Our target was the small subunit of a bacterial NAD(P)H nitrite reductase, with this sequence: MINWVRVAASKDVPTNTGLAVEVEDQAVALYKVDGQVYAIEGVCPHAGGPLAEGSLNGCLAMCPWHGWEFDVKTGKCDFNPEIAVKTYPVKEEKGEIFIKI

Our binder was a nanobody, which started out like this: EVQLVESGGGLVQPGGSLTLSCAASGFTFSNYFLAWYRQAPGKKRELVAGVNNKGYTYYMDSVKGRFTISRDNAKNSVYLQMNSLRAEDTAVYYCAAFSMGLDLTTYWGQGTLVTVSS

A model of the two together, with the target as the first chain:
Amino acid sequence: MINWVRVAASKDVPTNTGLAVEVEDQAVALYKVDGQVYAIEGVCPHAGGPLAEGSLNGCLAMCPWHGWEFDVKTGKCDFNPEIAVKTYPVKEEKGEIFIKI
Amino acid sequence: EVQLVESGGGLVQPGGSLTLSCAASGFTFSNYFLAWYRQAPGKKRELVAGVNNKGYTYYMDSVKGRFTISRDNAKNSVYLQMNSLRAEDTAVYYCAAFSMGLDLTTYWGQGTLVTVSS
């Protein structure tokens, strides 16, 4: 049994911001960078801001509340790599996005 | 002491432009996320635009392409260029500064009124 959960259609993931999804009571943010989808924890550890609602600049997701940036590939905060958000493995099958919980 | 002082508000016709300015003092400006919020009568205060310490910007959907936020760290100032103004842009506009450190320090200006009316 594979622990993969379908979370969104790939066509629905924007390229200049994120897509917010909820999976098993977890807020997850999806991002598309160079055609590849990445998944990180959707809650900014600074003050709980909604990461998916902010801008995406290259691979950096910026929280709209206080401007903290997270690398969507690694989950690491840009100015302090000791701070990180959880990342999730992603696969795409037939235009659908799955993440591993 | 910390100060954020907005200027540039006023009355303008639909389709017009305004530039809002915010002069900051009393904190290390370059370490802060700078933002413009607005509040129309009877509505919740909403984030309009923001710019982080690296110059990356955020805009709410309804202002994208019409408004431009910028910062000048040498002058401790943040600006909002508002073009193609609409009646729904009428609000009090607030400059805000949010610490980008581990604390939650936040400073707010007093606001400047923008009225878009025929």

Let's begin with the site. It centered on the target's loop of P64, W65 and H66, together with the strand residues M62, G67, W68 and E69 on either side. Other loops supplied H46 and A47, the stretch from G54 to N57, and the acidic D78.

In the starting nanobody, F33 of CDR1 lay against that central loop. CDR2 reached the target's acidic residues, while CDR3 covered H46, H66 and W68. Residues are numbered sequentially along each chain, with no antibody numbering scheme.

A script chose the mutations, making each on the best design so far, which we'll call the baseline. Every structure was predicted and every effect came from comparing modelled interfaces, so nothing here was measured.

## Round 1: Y56R

We start in CDR2, where Y56R replaced a tyrosine with arginine, and predicted affinity was higher. The tyrosine had rested against the target's N57 and E69. Arginine stayed against E69 and formed a salt bridge with it, while the binder's K54 gave up its own bridge to that residue.

So the glutamate changed partners. Arginine may have been the better placed of the two, with a long side chain able both to lie against E69 and to pair with its charge. Y56R entered the baseline.

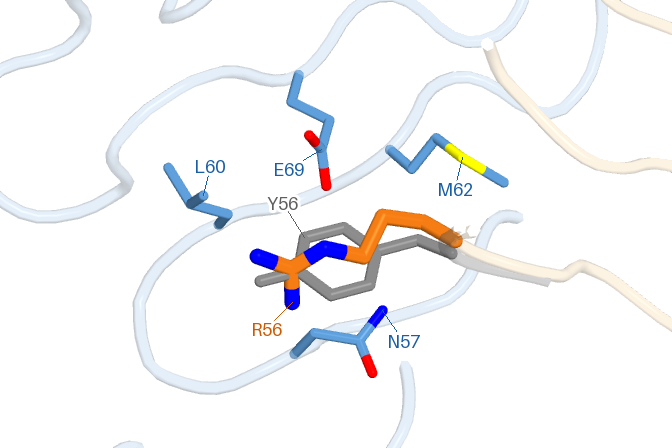
Y56R is shown with the old side chain in gray, the new one in orange, and the target's N57, L60, M62 and E69 in blue. In every panel, a dashed line is a polar contact in that particular model; only those that persist from model to model count as bonds in the text.

## Round 2: L102W

Over in CDR3, L102W exchanged leucine for tryptophan, and the design was predicted to bind much more tightly. Leucine had touched only W68 on the target, whereas tryptophan reached both W68 and H46. Nearby, the binder's L104 picked up a contact with the target's A47.

Notice that both of the tryptophan's partners were aromatic. A broad, flat indole ring probably covered them better than a small branched side chain could. This mutation was carried forward alongside Y56R.

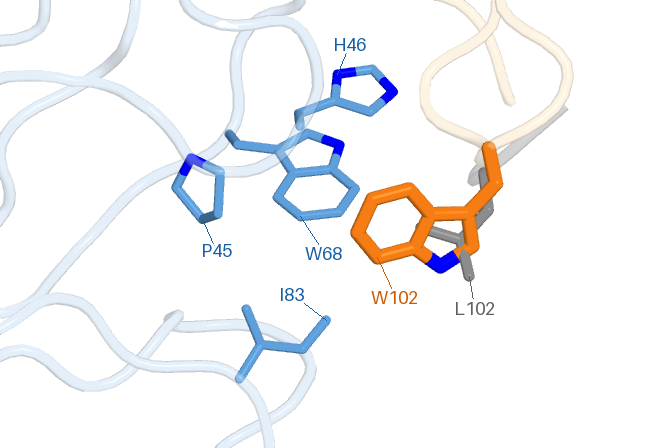
L102W is seen with the target's P45, H46, W68 and I83.

## Round 3: N52G

N52G removed a side chain from CDR2, and the result ranked far lower. In the baseline, this asparagine sat against the target's M62 and G67 and made hydrogen bonds to E69 and the backbone of G67. Glycine only grazed M62.

The binder's R56 did gain a contact with the target's N57 and a salt bridge to D78, but those were not enough. That suggests the asparagine's short, directional hydrogen bonds and close fit were worth more than an extra charge pair. We kept N52.

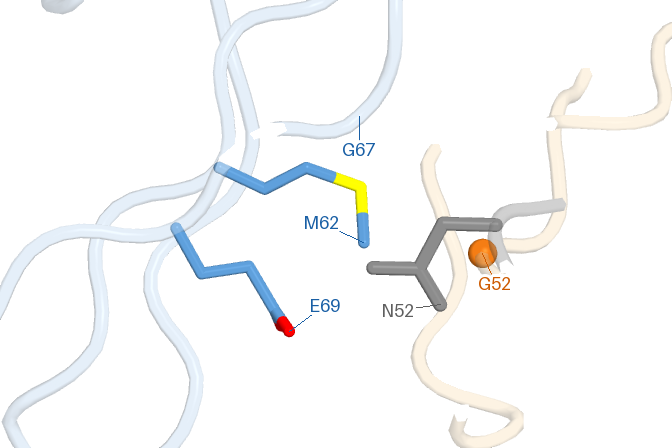
N52G appears beside the target's M62, G67 and E69.

## Round 4: R56Y

R56Y put the original tyrosine back into CDR2, now with W102 present, and was computed to be strongly unfavorable. Position 56 lost its salt bridge to the target's E69 and went back to lying against N57 and E69. The binder's K54 resumed its bridge to E69.

This was round 1 in reverse, and it pointed the same way: the lysine seemed a poor substitute for arginine as the glutamate's partner. R56 stayed.

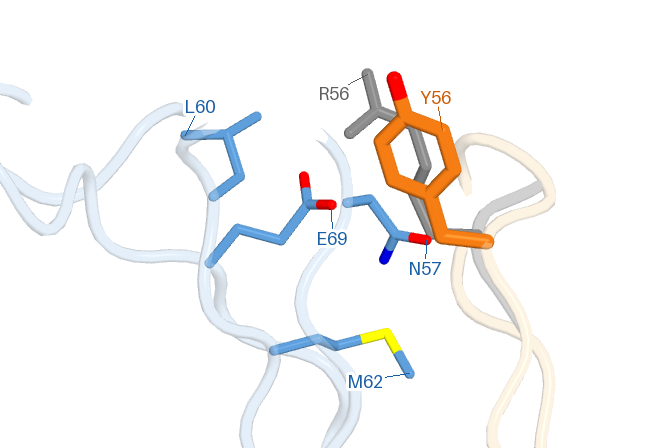
R56Y is drawn with the target's N57, L60, M62 and E69.

## Round 5: W102M

With W102M, which put methionine in place of the CDR3 tryptophan, the nanobody was less likely to bind, by the model. Both side chains touched the target's H46 and W68, so the identity of the partners did not explain the difference. Plausibly, a thin, flexible chain offered those rings less surface than a rigid indole did. The baseline held on to tryptophan.

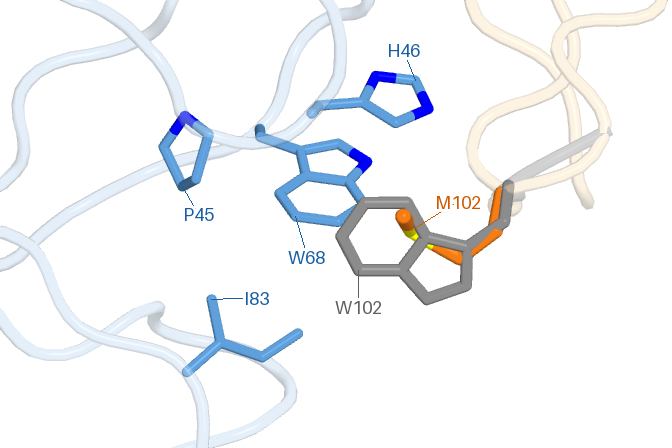
This view of W102M includes the target's P45, H46, W68 and I83.

## Round 6: L104P

Further along CDR3, L104P introduced a proline, and predicted affinity was much lower. Leucine had nestled against the target's H46 and A47, while proline made only glancing contact with H46 and H66.

Proline's side chain curls back onto its own backbone, which shortens its reach and restricts the shape of a loop. Either effect could have contributed here, and the mutation was dropped.

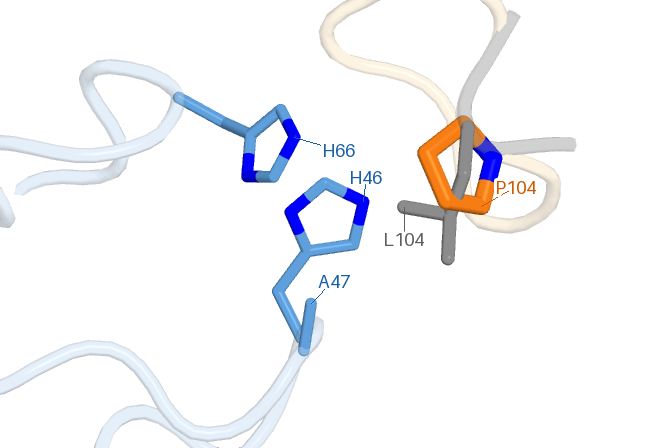
L104P is shown near the target's H46, A47 and H66.

## Round 7: G101N

G101N turned a CDR3 glycine into asparagine, and the design ranked lower. Glycine had used its backbone to hydrogen-bond to the target's H46. Asparagine preserved that bond and added nothing, so the contacts gave no clear cause. One possibility is that the loop favored a backbone shape that comes more easily to glycine. The baseline was unchanged.

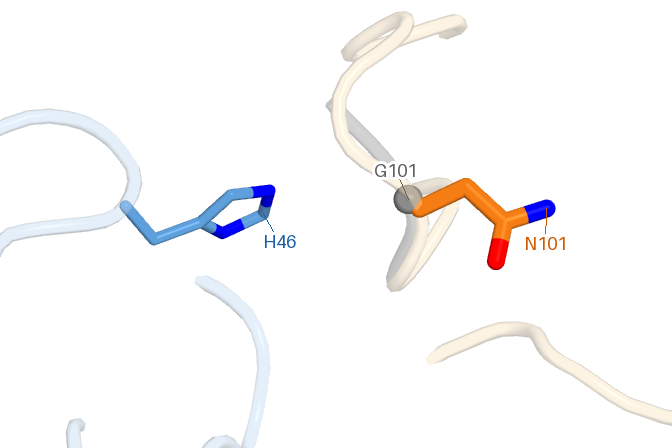
G101N is pictured with the target's H46.

## Round 8: N52S

Back in CDR2, N52S substituted a smaller polar residue, serine, and the model made this design far less likely to bind. Asparagine had fitted against the target's M62 and hydrogen-bonded to G67 and E69. With serine, the complex could not be placed reliably, leaving us no new contacts to inspect.

Serine can form hydrogen bonds, but it may have been too short to span those partners. Taken with the glycine result, this suggested a need for the whole amide side chain, and N52 remained.

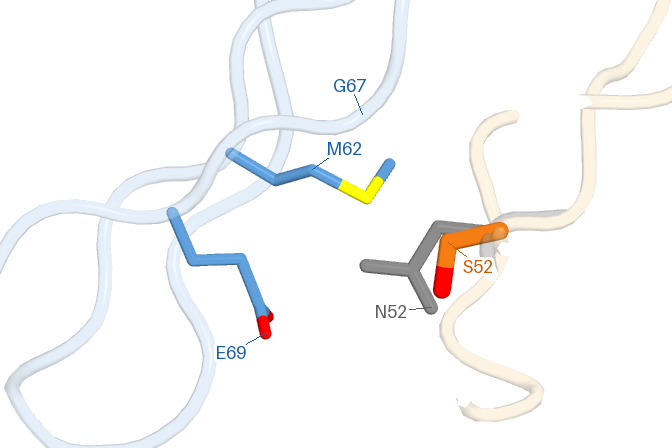
N52S is displayed with the target's M62, G67 and E69.

## Round 9: L104Q

L104Q placed a polar glutamine in CDR3, and the nanobody was predicted to bind more weakly. Like leucine, glutamine touched the target's H46, and it even added a hydrogen bond to that residue's backbone. The contact with A47, however, disappeared.

A polar group has to shed water to enter an interface, so a new hydrogen bond need not be a net gain. Both glutamine and proline lost A47, which suggests that leucine's nonpolar fit across H46 and A47 mattered. We stayed with leucine.

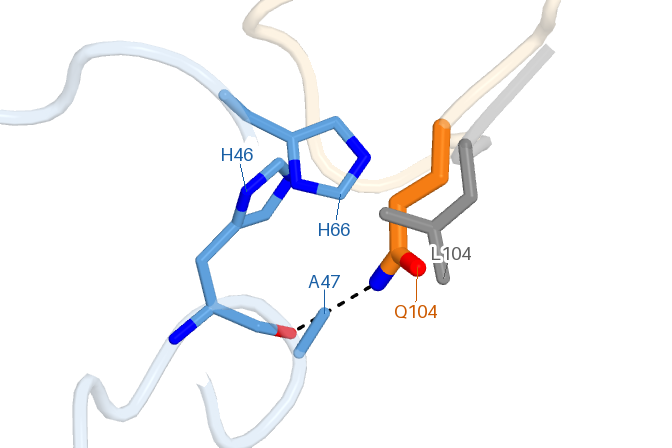
L104Q appears with the target's H46, A47 and H66.

## Round 10: M100L

The CDR3 mutation M100L traded one hydrophobic residue for another and was computed to be highly unfavorable. Methionine had lain along the target's G67 and W68 while its backbone hydrogen-bonded to W68. Leucine kept the bond but lost the packing, and a new contact between the binder's K54 and the target's F79 did not make up for it.

The two side chains are similar in size, so shape was the likely issue: methionine is unbranched and can bend along a surface. M100 was retained.

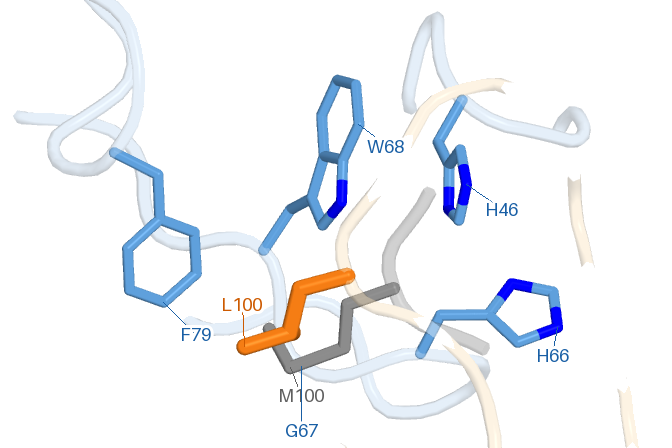
M100L is shown among the target's H46, H66, G67, W68 and F79.

## Round 11: M100I

At the same position, M100I brought in isoleucine, and predicted affinity was lower than the baseline's. Again the backbone hydrogen bond to the target's W68 survived, and again the packing against G67 and W68 went. Isoleucine and leucine branch at different points, yet neither reproduced methionine's fit, which supported the idea that this spot suited a slender chain. Methionine stayed in place.

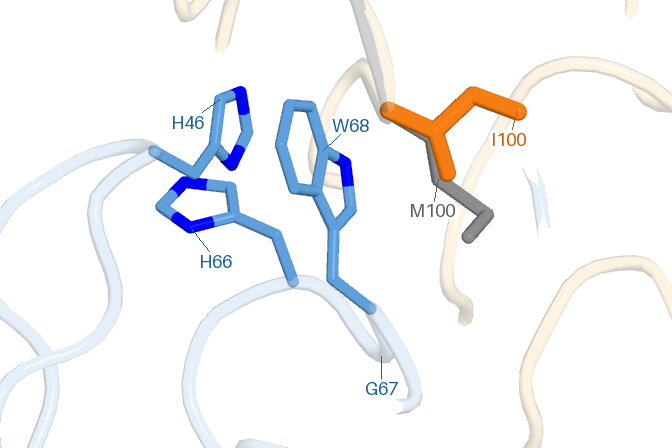
M100I is seen alongside the target's H46, H66, G67 and W68.

## Round 12: F33Y

In CDR1, F33Y added a hydroxyl group to an aromatic ring, and the design ranked higher. Phenylalanine had contacted the target's M62 and the run from P64 through G67. Tyrosine no longer touched M62, but it held that whole run and made a hydrogen bond to the backbone of P64.

Compare this with L104Q, which also gained a backbone partner. Here the nonpolar ring and most of its packing were preserved, which may be why the added bond paid off. F33Y joined Y56R and L102W in the baseline.

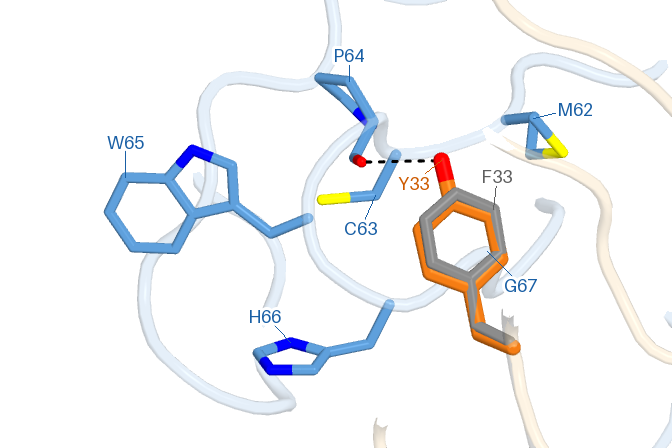
F33Y is drawn with the target's residues M62 through G67.

## Round 13: G101M

G101M put methionine at the CDR3 glycine, and binding was predicted to be weaker. The backbone hydrogen bond to the target's H46 persisted, and the side chain found no partner, so the contacts again left the result unexplained. A polar and a nonpolar replacement had now both ranked lower, consistent with a loop that benefited from glycine's freedom. We kept G101.

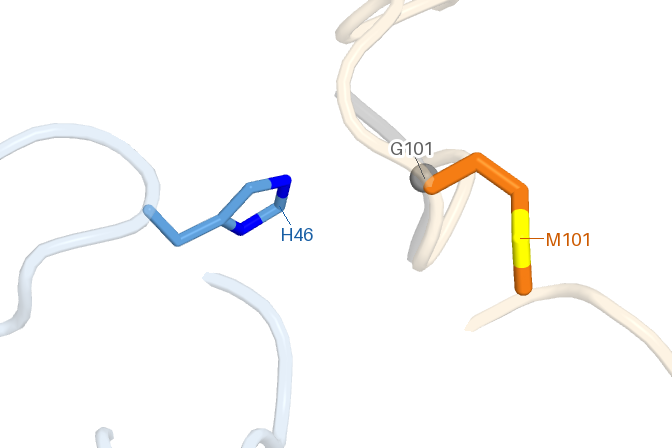
G101M appears next to the target's H46.

## Round 14: F98Y

F98Y added a hydroxyl to the phenylalanine in CDR3, a change computed to be unfavorable. Either ring rested on the target's H66, and no lost contact accounted for the drop.

This was the same substitution as at position 33, but here it brought no hydrogen bond to the target. Perhaps the hydroxyl was partly shielded from water with nothing to compensate. Phenylalanine remained in the baseline.

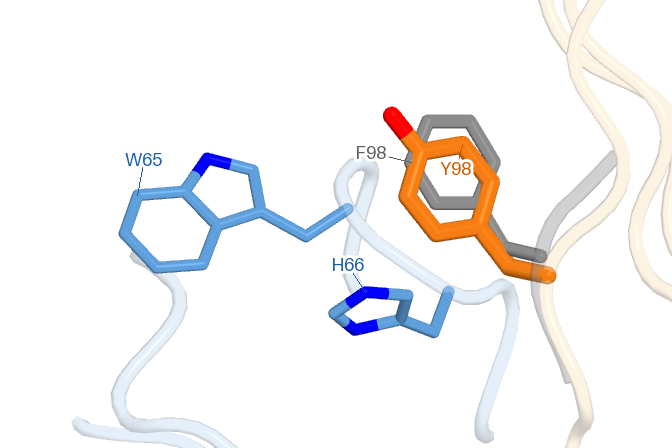
F98Y is shown with the target's W65 and H66.

## Round 15: S99Q

When S99Q lengthened a small CDR3 residue to glutamine, predicted affinity was far lower. Serine had only brushed the target's H46 and H66, and glutamine made no consistent contact with the target. The losses appeared at other binder positions: M100 came off the target's W68, and L104 came off A47.

The larger side chain probably disturbed the shape of CDR3. A residue can thus matter for how it positions its neighbors, even when it hardly meets the target itself. S99 was kept.

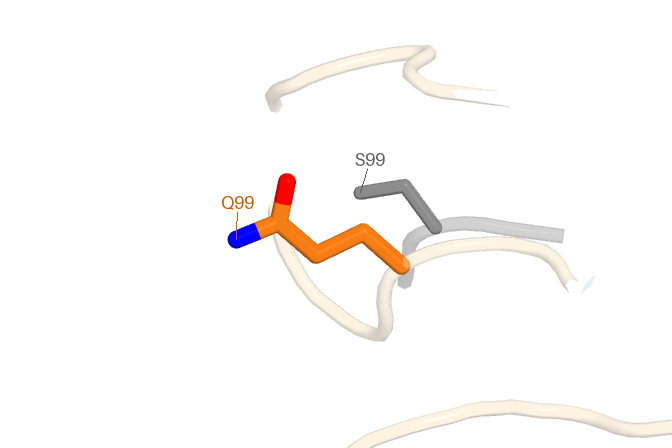
S99Q is shown alone, with no target residue close enough to draw.

## Round 16: R56Y

R56Y was tried again in CDR2, this time with Y33 in the baseline, and the design ranked much lower. Arginine and tyrosine now both touched the target's N57 and E69, but only arginine formed a salt bridge. The binder's K54 gained packing and a salt bridge with E69, without rescuing the design.

Since position 56 touched the same partners either way, its charge was the likeliest explanation. Arginine stayed.

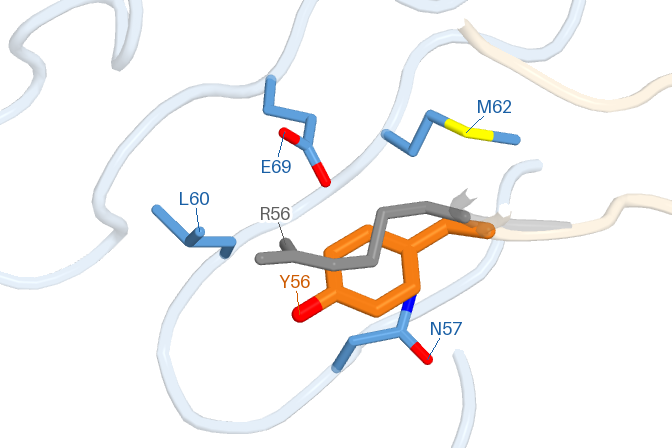
This view of R56Y includes the target's N57, L60, M62 and E69.

## The final design and what the target favored

The best design overall carried Y56R, L102W and F33Y. It ranked far higher than the start, and its interface was predicted with confidence. Here is its sequence: EVQLVESGGGLVQPGGSLTLSCAASGFTFSNYYLAWYRQAPGKKRELVAGVNNKGRTYYMDSVKGRFTISRDNAKNSVYLQMNSLRAEDTAVYYCAAFSMGWDLTTYWGQGTLVTVSS

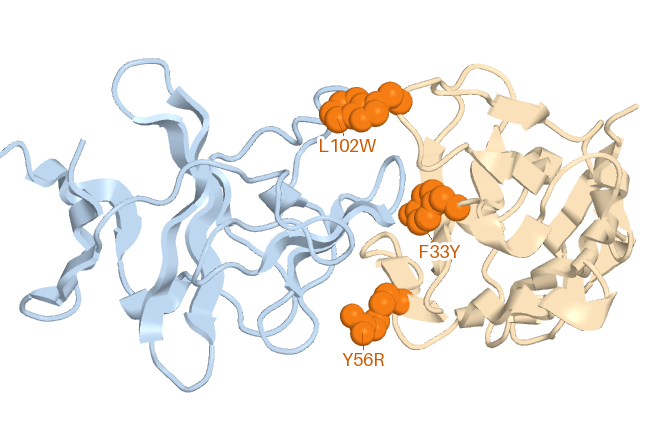
The whole final complex is shown with the target in pale blue, the binder in pale orange, and the side chains that differ from the start as orange spheres.

So what did this target want from a binder? At its central loop, the predictions favored aromatic rings. Tyrosine at binder position 33 covered the target's P64 through G67 and hydrogen-bonded to the backbone, while phenylalanine at 98 suited H66. The binder's L47 and Y58 also met P64, and the backbone of its T57 bonded to the target's S55, though those positions were never varied.

At the acidic patch, the predictions favored well-placed polar groups: asparagine at binder position 52, linking the target's G67 and E69, and arginine at 56, pairing with E69. The binder's K54, also never varied, paired with the target's D78.

Around the target's H46 and W68, they favored hydrophobic side chains of particular shapes. That meant an unbranched methionine at binder position 100, leucine at 104, and a broad tryptophan at 102, which also reached the target's I83 in the final model. Serine at 99 and glycine at 101 appeared to let the loop present them.

The changes to avoid, by the model, were shortening 52, returning 56 to tyrosine, adding a hydroxyl at 98, enlarging 99 or 101, branching at 100, giving up the ring at 102, and putting proline or glutamine at 104. A new hydrogen bond or salt bridge tended to raise predicted affinity only when most of the surrounding fit survived.